Client: The target is the DUF6385 domain-containing protein from Paenibacillus.

Target sequence: MSKKTRHCLRKGRSCLPPRCKKNGESKKPCGSNRKPASPFFSEQVFADISTTDDFIALPPQDTSNKSVYSYAVVNKGSEPVLAQVEIGPNGRDYTIDVEEVVPTGATAVVVPARFQRFTRLLVRSLNVGKPTGVTVYFQSQRAR

Starting nanobody, numbered sequentially: EVQLVESGGGLVQAGGSLRLSCVASGIGASVNYMAWYRQPPGNERDWVATIINGSTDYADSVKGRFTVSRDNAKNTLYLQMNSLEPEDTATYYCWDMKKEIWGQGTLVTVSS

Co-folded model of the target and the binder:
């Protein structure tokens, strides 16, 4: 069942779903229940990540309904961080796409160079035994 | 090695609540870098929530209804699910972000 946008807005008035018929006893809208359209801008924030010598894999992002998206890695800690973007088709199988070192005090914007439905960011301490604190933003704009 | 075992799933009516548990066991087990996922029948696994050193984040569809917590002494991760909707019906999995391992899943069915 596809979702449908309510569109017949006029100034100061709400729209009704098309083709609704009232049968005298039903109060349900026509067709399946509908959810509001998602917002154009979306953000996820992964605050106060303490890096380790091993990669921490942040949750995958499903980019199938996103036209523009990127990660920002904010390194306000005292050591560099290695940020790695992986891409894959199914949320389980991944390949490395982009890798960047983010120095102390820097902010890097990292985005997949190649398209696959799922992307995820991984972070680790660049240097063994030298952790840092980072905050990661994933920001996106809805397709349409 | 490390194993994750989820529990607490079951049948609940819409509007109800459940608390899921994920117990990590084995040498090197911890629950510091964890996530919850769910797989609705016939669909892909979807991200639900993440906890990293006590910092939490949630999928938009569950914000305000679901809460992640942990008990480090028991190596246990929790998902408190309130105001359940039929769309929350799924098998719920915990995921260890460092070891990249899944639990076996626990089924949640929300009836209307």
């Amino acid at each position: 069942m596809s979702k449908k946008t309510r569109h017949c807005l006029r100034k100061g008035r709400s729209c009704l779903p098309p083709r609704c018929k009232k049968n005298g006893e039903s109060k349900k809208p026509c067709g399946s229940n509908r959810k509001p359209a998602s917002p154009f801008f979306s953000e996820q924030v992964f605050a106060d990540i303490s890096t380790t010598d091993d990669f921490i894999a942040l949750p995958p992002q499903d980019t199938s309904n996103k036209s523009v998206y990127s990660y920002a890695v904010v390194n306000k800690g005292s050591e560099p961080v290695l940020a790695q973007v992986e891409i894959g088709p199914n949320g389980r199988d991944y390949t490395i796409d982009v890798e960047e070192v983010v120095p102390t005090g820097a902010t890097a914007v990292v985005v997949p160079a190649r398209f696959q439905r799922f992307t995820r960011l991984l972070v680790r301490s660049l240097n063994v035994g030298k952790p840092t604190g980072v905050t990661v933003y994933f920001q996106s704009q809805r397709a349409r | 090695e490390v194993q994750l075992v989820e529990s607490g799933g079951g049948l609940v009516q819409a509007g109800g609540s459940l608390r899921l548990s994920c117990v990590a066991s084995g040498i090197g087990a911890s629950v510091n870098y964890m996530a919850w996922y769910r797989q609705p029948p016939g669909n892909e696994r979807d991200w639900v929530a993440t906890i990293i050193n006590g910092s939490t984040d949630y999928a938009d569809s569950v914000k305000g209804r679901f809460t992640v917590s942990r008990d480090n002494a028991k190596n246990t991760l929790y998902l408190q699910m309130n105001s359940l909707e039929p769309e929350d019906t799924a098998t719920y999995y915990c995921w260890d972000m460092k070891k990249e391992i899944w639990g076996q899943g626990t089924l949640v069915t929300v009836s209307s």

Consultant: Everything I say about structures and binding comes from computational prediction, not measurement.

Client: The first trial changes the nanobody's Y to N at position 33. What happens?

Consultant: That is expected to hurt. Y33, in CDR1, hydrogen-bonds to the backbone of the target's S50 and rests against its I56. The variant has no reliable binding pose, but asparagine is probably too short to do both jobs.

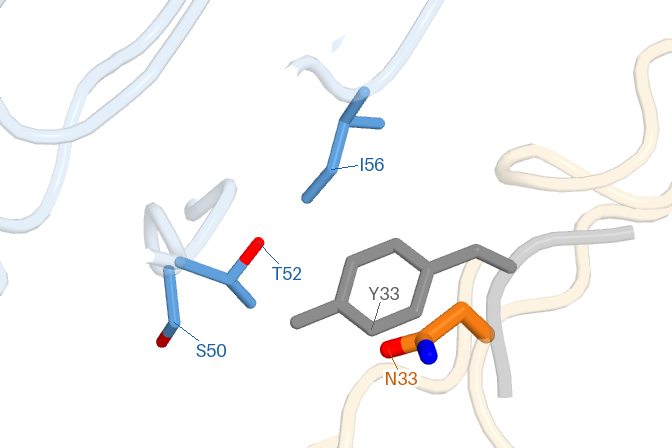
Y to N at position 33 near target S50, T52 and I56, with the old side chain gray, the new one orange and target residues blue. Only one of the repeated predictions is pictured each time, with dashes for its possible hydrogen bonds; the text follows the consensus of the predictions, so the two can differ.

Client: What about I to D at position 52, D to V at 57, M to Y at 97 and K to G at 98?

Consultant: Predicted binding is reduced, and the placement is uncertain. Originally, the binder's I52 in CDR2 meets target I49, and M97 in CDR3 lies against target I56, A57 and P59, while binder D57 and K98 only graze the surface. A charge beside I49 could be costly, but no single swap can be blamed.

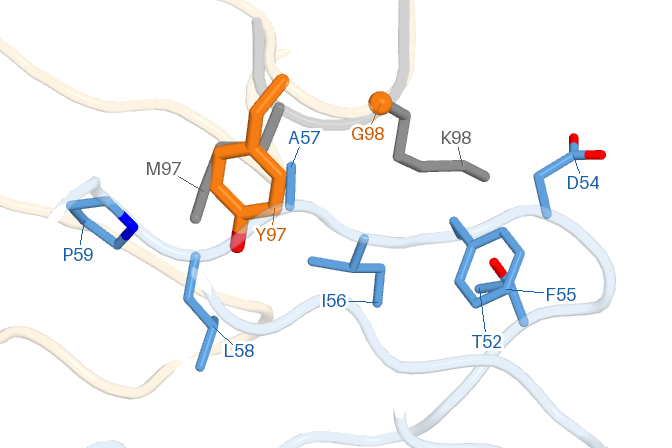
M to Y at position 97 and K to G at 98, overlaid on the earlier pose, with target T52 and D54 through P59.

Client: And M to F at position 97 alone?

Consultant: It is predicted to weaken binding. Besides its nonpolar contacts, M97 makes a backbone-to-backbone hydrogen bond with target A57. The variant cannot be placed with confidence, though I suspect a rigid ring fits this spot less easily than flexible methionine.

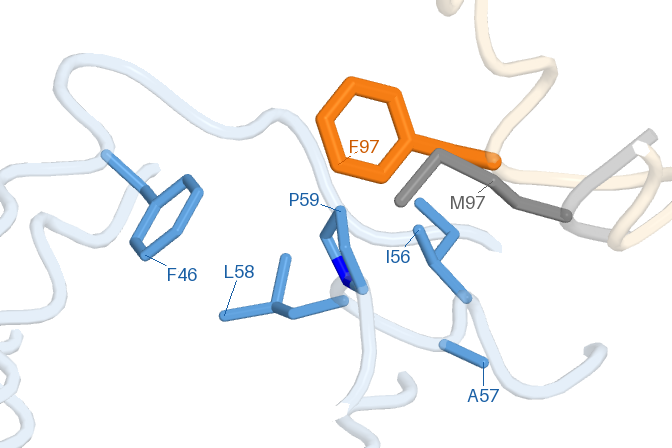
M to F at position 97, with target F46, I56, A57, L58 and P59.

Client: Suppose it is M to I at position 97.

Consultant: That is inferior by the score, again without a dependable pose. Isoleucine is nonpolar too, but branches next to the backbone. Together with the phenylalanine result, this suggests that the surface around target I56 and A57 suits a slender, unbranched chain.

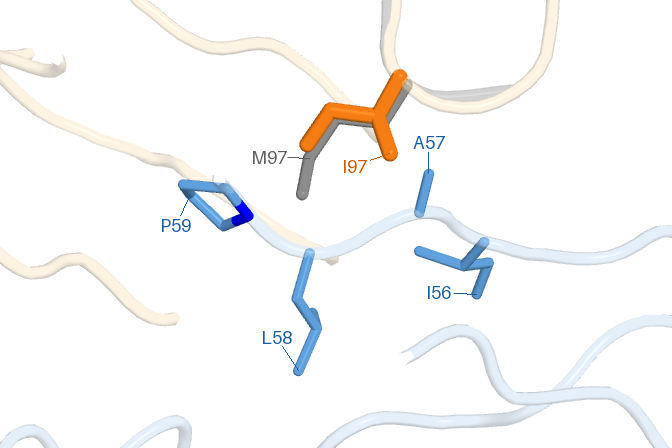
M to I at position 97, overlaid on the earlier pose, with target I56, A57, L58 and P59.

Client: How does Y to W at position 33 fare?

Consultant: Predicted binding is about unchanged, so the starting design stays. A large ring might preserve the contact with target I56 in a way asparagine cannot. The pose is too uncertain to confirm that, or to say whether the bond to target S50 survives.

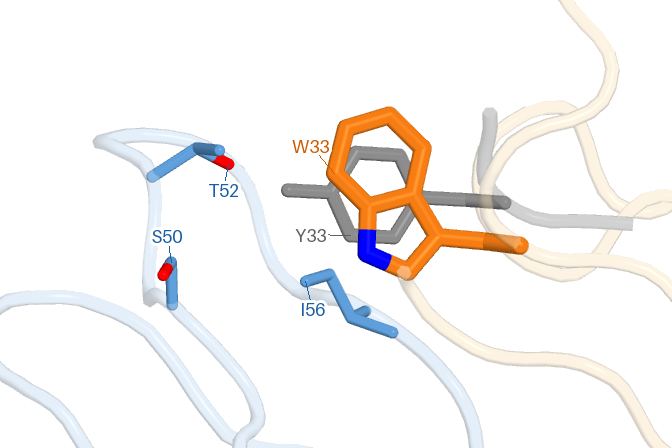
Y to W at position 33, with target S50, T52 and I56.

Client: Take G to N at position 28, S to N at 30, V to L at 31 and T to P at 56.

Consultant: The combination is expected to hurt. None of these binder positions, three in CDR1 and one in CDR2, has a steady target contact beforehand, and no clear pose emerges afterward. Contacts don't explain this one, though loop shape could be involved.

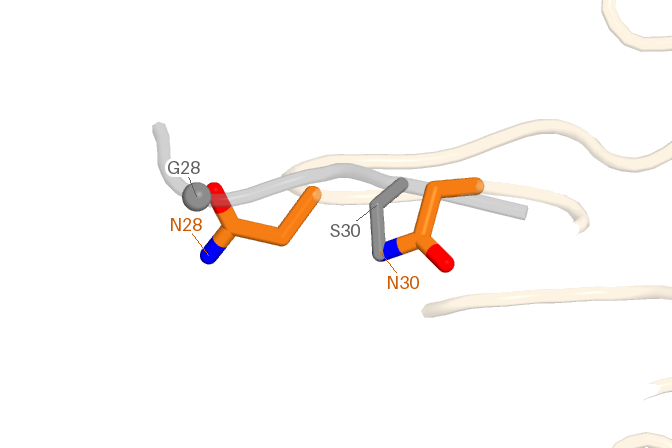
G to N at position 28 and S to N at 30, with no target residue close enough to draw.

Client: What does N to L at position 53 do?

Consultant: It reduces predicted binding. N53, in CDR2, only brushes target S50, and the variant's placement is unresolved. Leucine may be a poor partner for that polar spot, or the binder's loop may prefer asparagine.

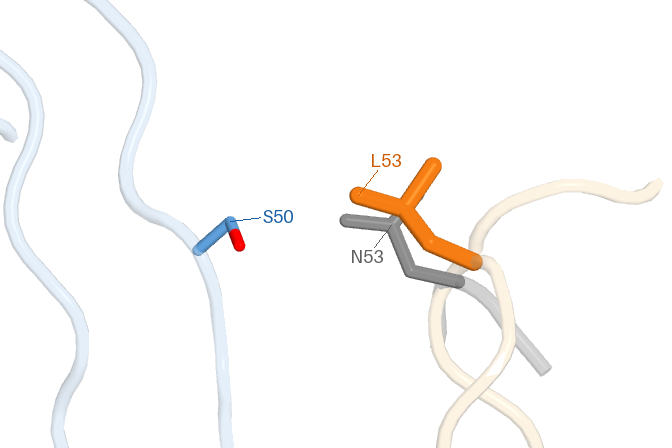
N to L at position 53, with target S50.

Client: And S to T at position 55?

Consultant: Predicted binding stays much the same, and the swap is not kept. S55, in CDR2, hydrogen-bonds to the backbone of target A47. Threonine retains a hydroxyl and could do likewise, but there is no trustworthy pose to show it.

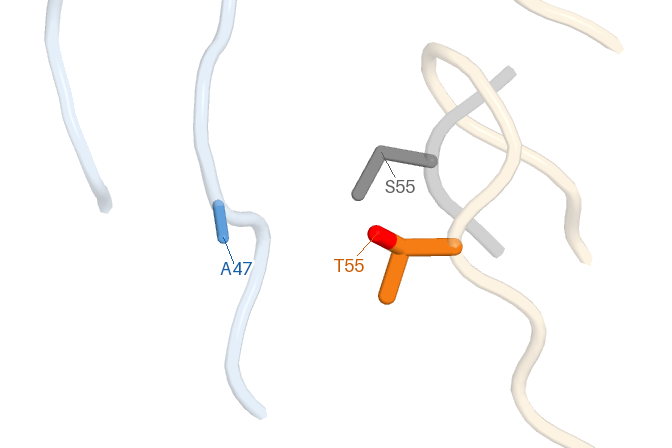
S to T at position 55, with target A47.

Client: Now combine Y to T at position 33, I to R at 52, N to L at 53 and S to T at 55.

Consultant: This set is predicted to weaken binding, and it yields no settled pose. It removes the ring that meets target I56, puts a charge where the binder meets target I49, and includes the unfavorable leucine at 53. Any of these could contribute.

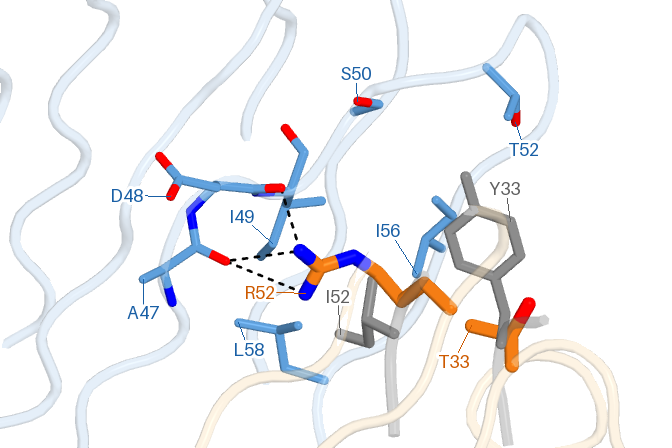
I to R at position 52 and Y to T at 33, with target A47 through S50, T52, I56 and L58.

Client: What about T to K at position 50?

Consultant: By the score, it is inferior. The binder's T50, in CDR2, lightly touches target F46 and P59. The new pose is doubtful, but a long, charged lysine plausibly sits badly beside those nonpolar rings.

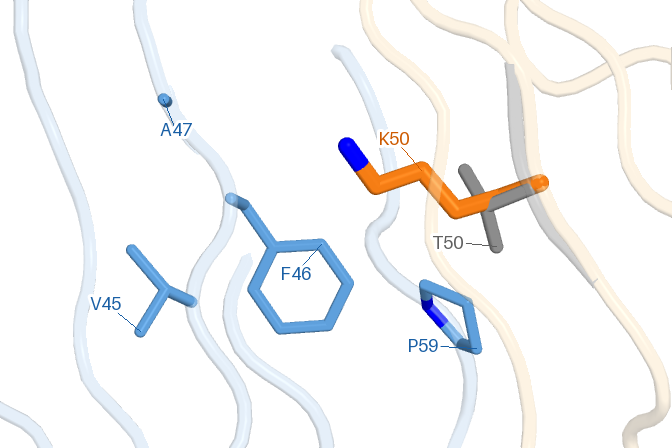
T to K at position 50, overlaid on the earlier pose, with target V45, F46, A47 and P59.

Client: How about I to L at position 52?

Consultant: Predicted binding is greatly improved, making this the best design so far. Where isoleucine meets only target I49, leucine reaches F46, I49 and L58. It branches farther from the backbone, which apparently lets it settle into this hydrophobic patch. Elsewhere, binder Y33 gains contact with target T52, while M97 loses contact with target P59.

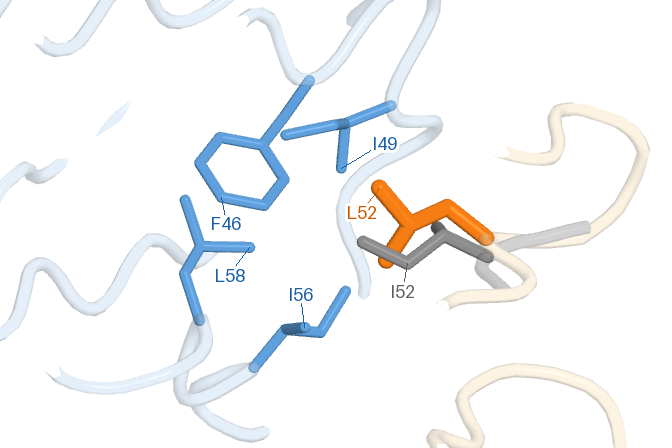
I to L at position 52, with target F46, I49, I56 and L58.

Client: From there, take V to L at position 31, L to I at 52, S to N at 55 and T to P at 56.

Consultant: That is expected to hurt badly. Isoleucine at 52 keeps target F46 and I49 but loses L58. N55 gives up the bond to target A47 and merely skims D48, and binder M97 loses its packing against target A57. Positions 31 and 56 still make no steady contact. Undoing the leucine at 52 is a likely contributor, though this trial doesn't isolate it.

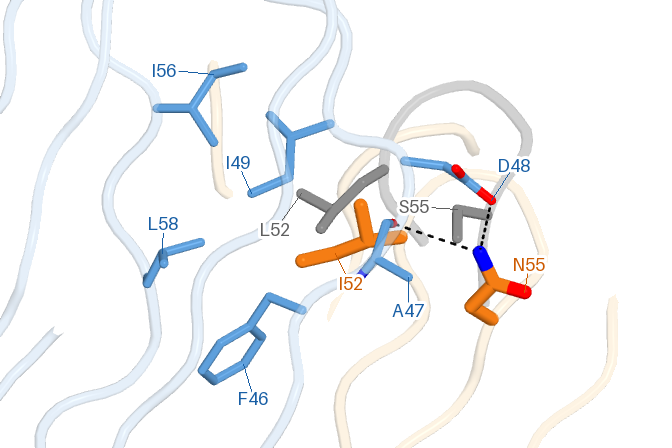
L to I at position 52 and S to N at 55, with target F46 through I49, I56 and L58.

Client: What does K to R at position 98 do, with L52 in place?

Consultant: It is predicted to strengthen binding substantially, and becomes the best design so far. In CDR3, K98 simply leans on target D54, whereas R98 forms a salt bridge with it and also rests against target I56. Both are positive, so the gain probably comes from arginine's reach and its broad, flat tip, which pairs well with a carboxylate.

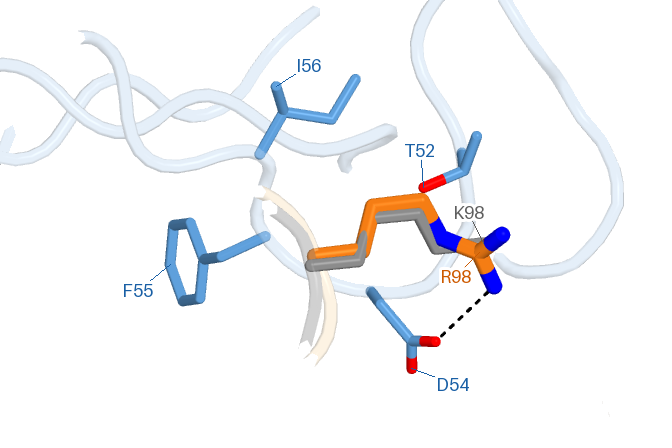
K to R at position 98, with target T52, D54, F55 and I56.

Client: And G to L at position 54 of the binder?

Consultant: Predicted binding is essentially unchanged, so glycine stays. Either residue at this CDR2 position only grazes target D48. The added side chain seems to find nothing to grip.

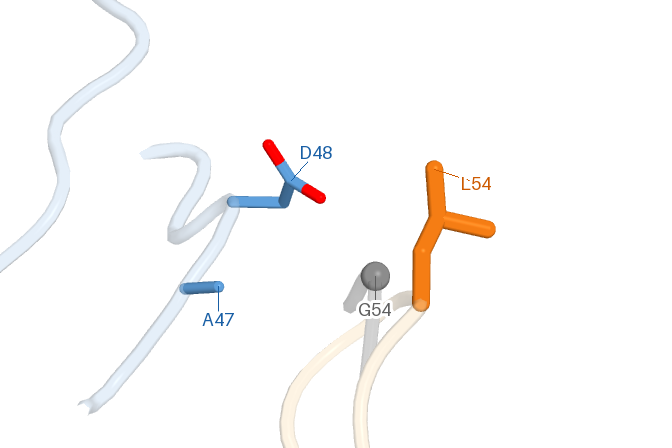
G to L at position 54, with target A47 and D48.

Client: Consider Y to R at position 33, T to S at 50, L to Y at 52 and D to F at 57.

Consultant: This is far inferior by the score, with no credible pose. The swaps disturb Y33's contacts with target S50 and I56, T50's light touch on P59, L52's fit against F46 and I49, and D57's hydrogen bond to Q44, which is present in the best design so far. Tyrosine may be too bulky at 52, but the effects can't be separated.

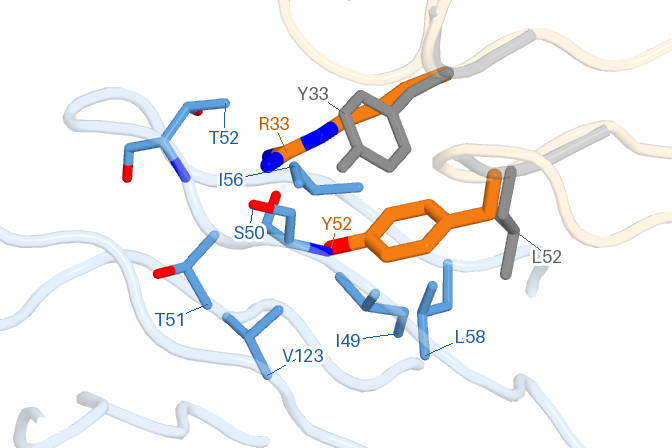
L to Y at position 52 and Y to R at 33, overlaid on the earlier pose, with target I49 through T52, I56, L58 and V123.

Client: What about S to N at position 55 by itself?

Consultant: It leaves predicted binding about level and is not adopted. Serine touches target A47 and bonds to its backbone, while asparagine bonds to the backbones of both A47 and D48. An extra hydrogen bond need not pay, perhaps because it only replaces one with water.

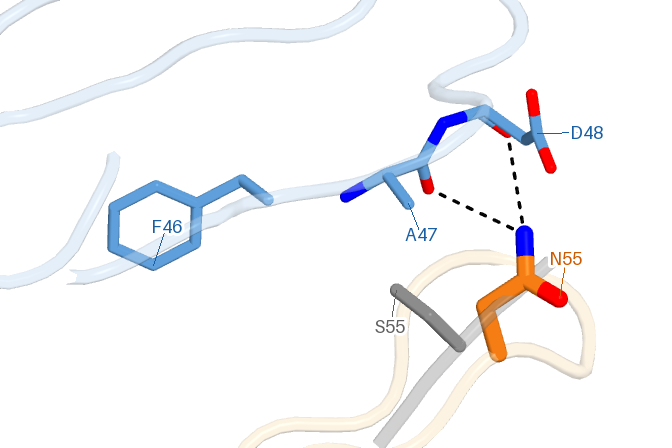
S to N at position 55, with target F46, A47 and D48.

Client: And G to N at position 28, S to N at 55, T to P at 56 and D to N at 57?

Consultant: Together they are expected to help, and all four are kept in the best design so far. N55 bonds to the backbone of target D48 instead of A47. N57 trades the hydrogen bond to target Q44 for contact with F46, whose ring may prefer an uncharged neighbor. N28 and P56 make no steady contact.

Elsewhere, the binder's framework W47 gains target F46, T50 settles against target P59, and R98 gains target T52, while M97 and E100 lose packing against target A57. Since N55 alone changes little, the other swaps probably matter, but none can take individual credit.

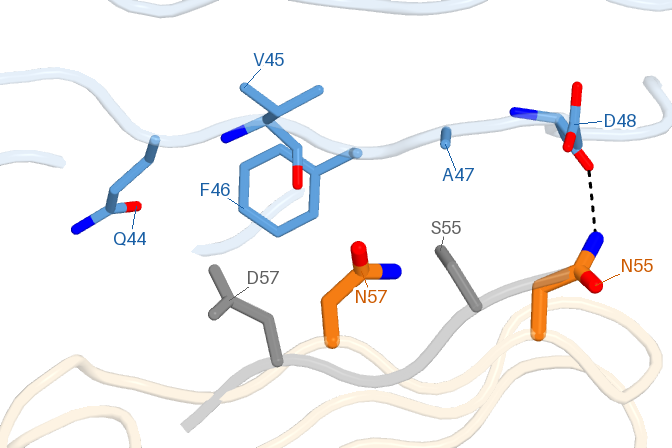
S to N at position 55 and D to N at 57, with target Q44 through D48.

Client: Which design is best overall?

Consultant: That last one, which carries N28, L52, N55, P56, N57 and R98. Its predicted binding is far better than the starting design's, and its interface is modelled with confidence.

Final sequence: EVQLVESGGGLVQAGGSLRLSCVASGINASVNYMAWYRQPPGNERDWVATILNGNPNYADSVKGRFTVSRDNAKNTLYLQMNSLEPEDTATYYCWDMRKEIWGQGTLVTVSS

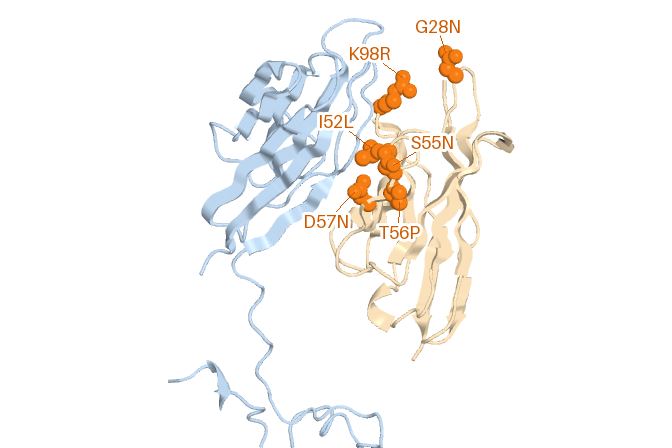
The final complex, with the target pale blue, the binder pale orange and side chains that differ from the start as orange spheres.

Client: So what does this target want from a binder?

Consultant: The predictions favor well-fitted nonpolar side chains over the target's F46 strand and adjoining loop. That means leucine at binder position 52 against target F46 and I49, and methionine at 97 against target I56 and L58, with its backbone bonded to A57. Position 33 favors an aromatic ring, with tyrosine bonding to target S50 and covering T52 and I56. The binder's W47 lies against target Q44, F46 and P59, its T50 against P59, and its Y37 against P60, though W47 and Y37 are never varied.

Among polar contacts, they favor arginine at 98 for target D54, and the binder's untested E100 pairs with target R120. Position 55 accepts serine or asparagine for bonding to the target backbone, and asparagine at 57 is supported only in combination.

They argue against asparagine at 33, lysine at 50, leucine at 53, and phenylalanine or isoleucine at 97. Charged or aromatic residues at 52 also look unpromising, although that evidence comes only from combined swaps.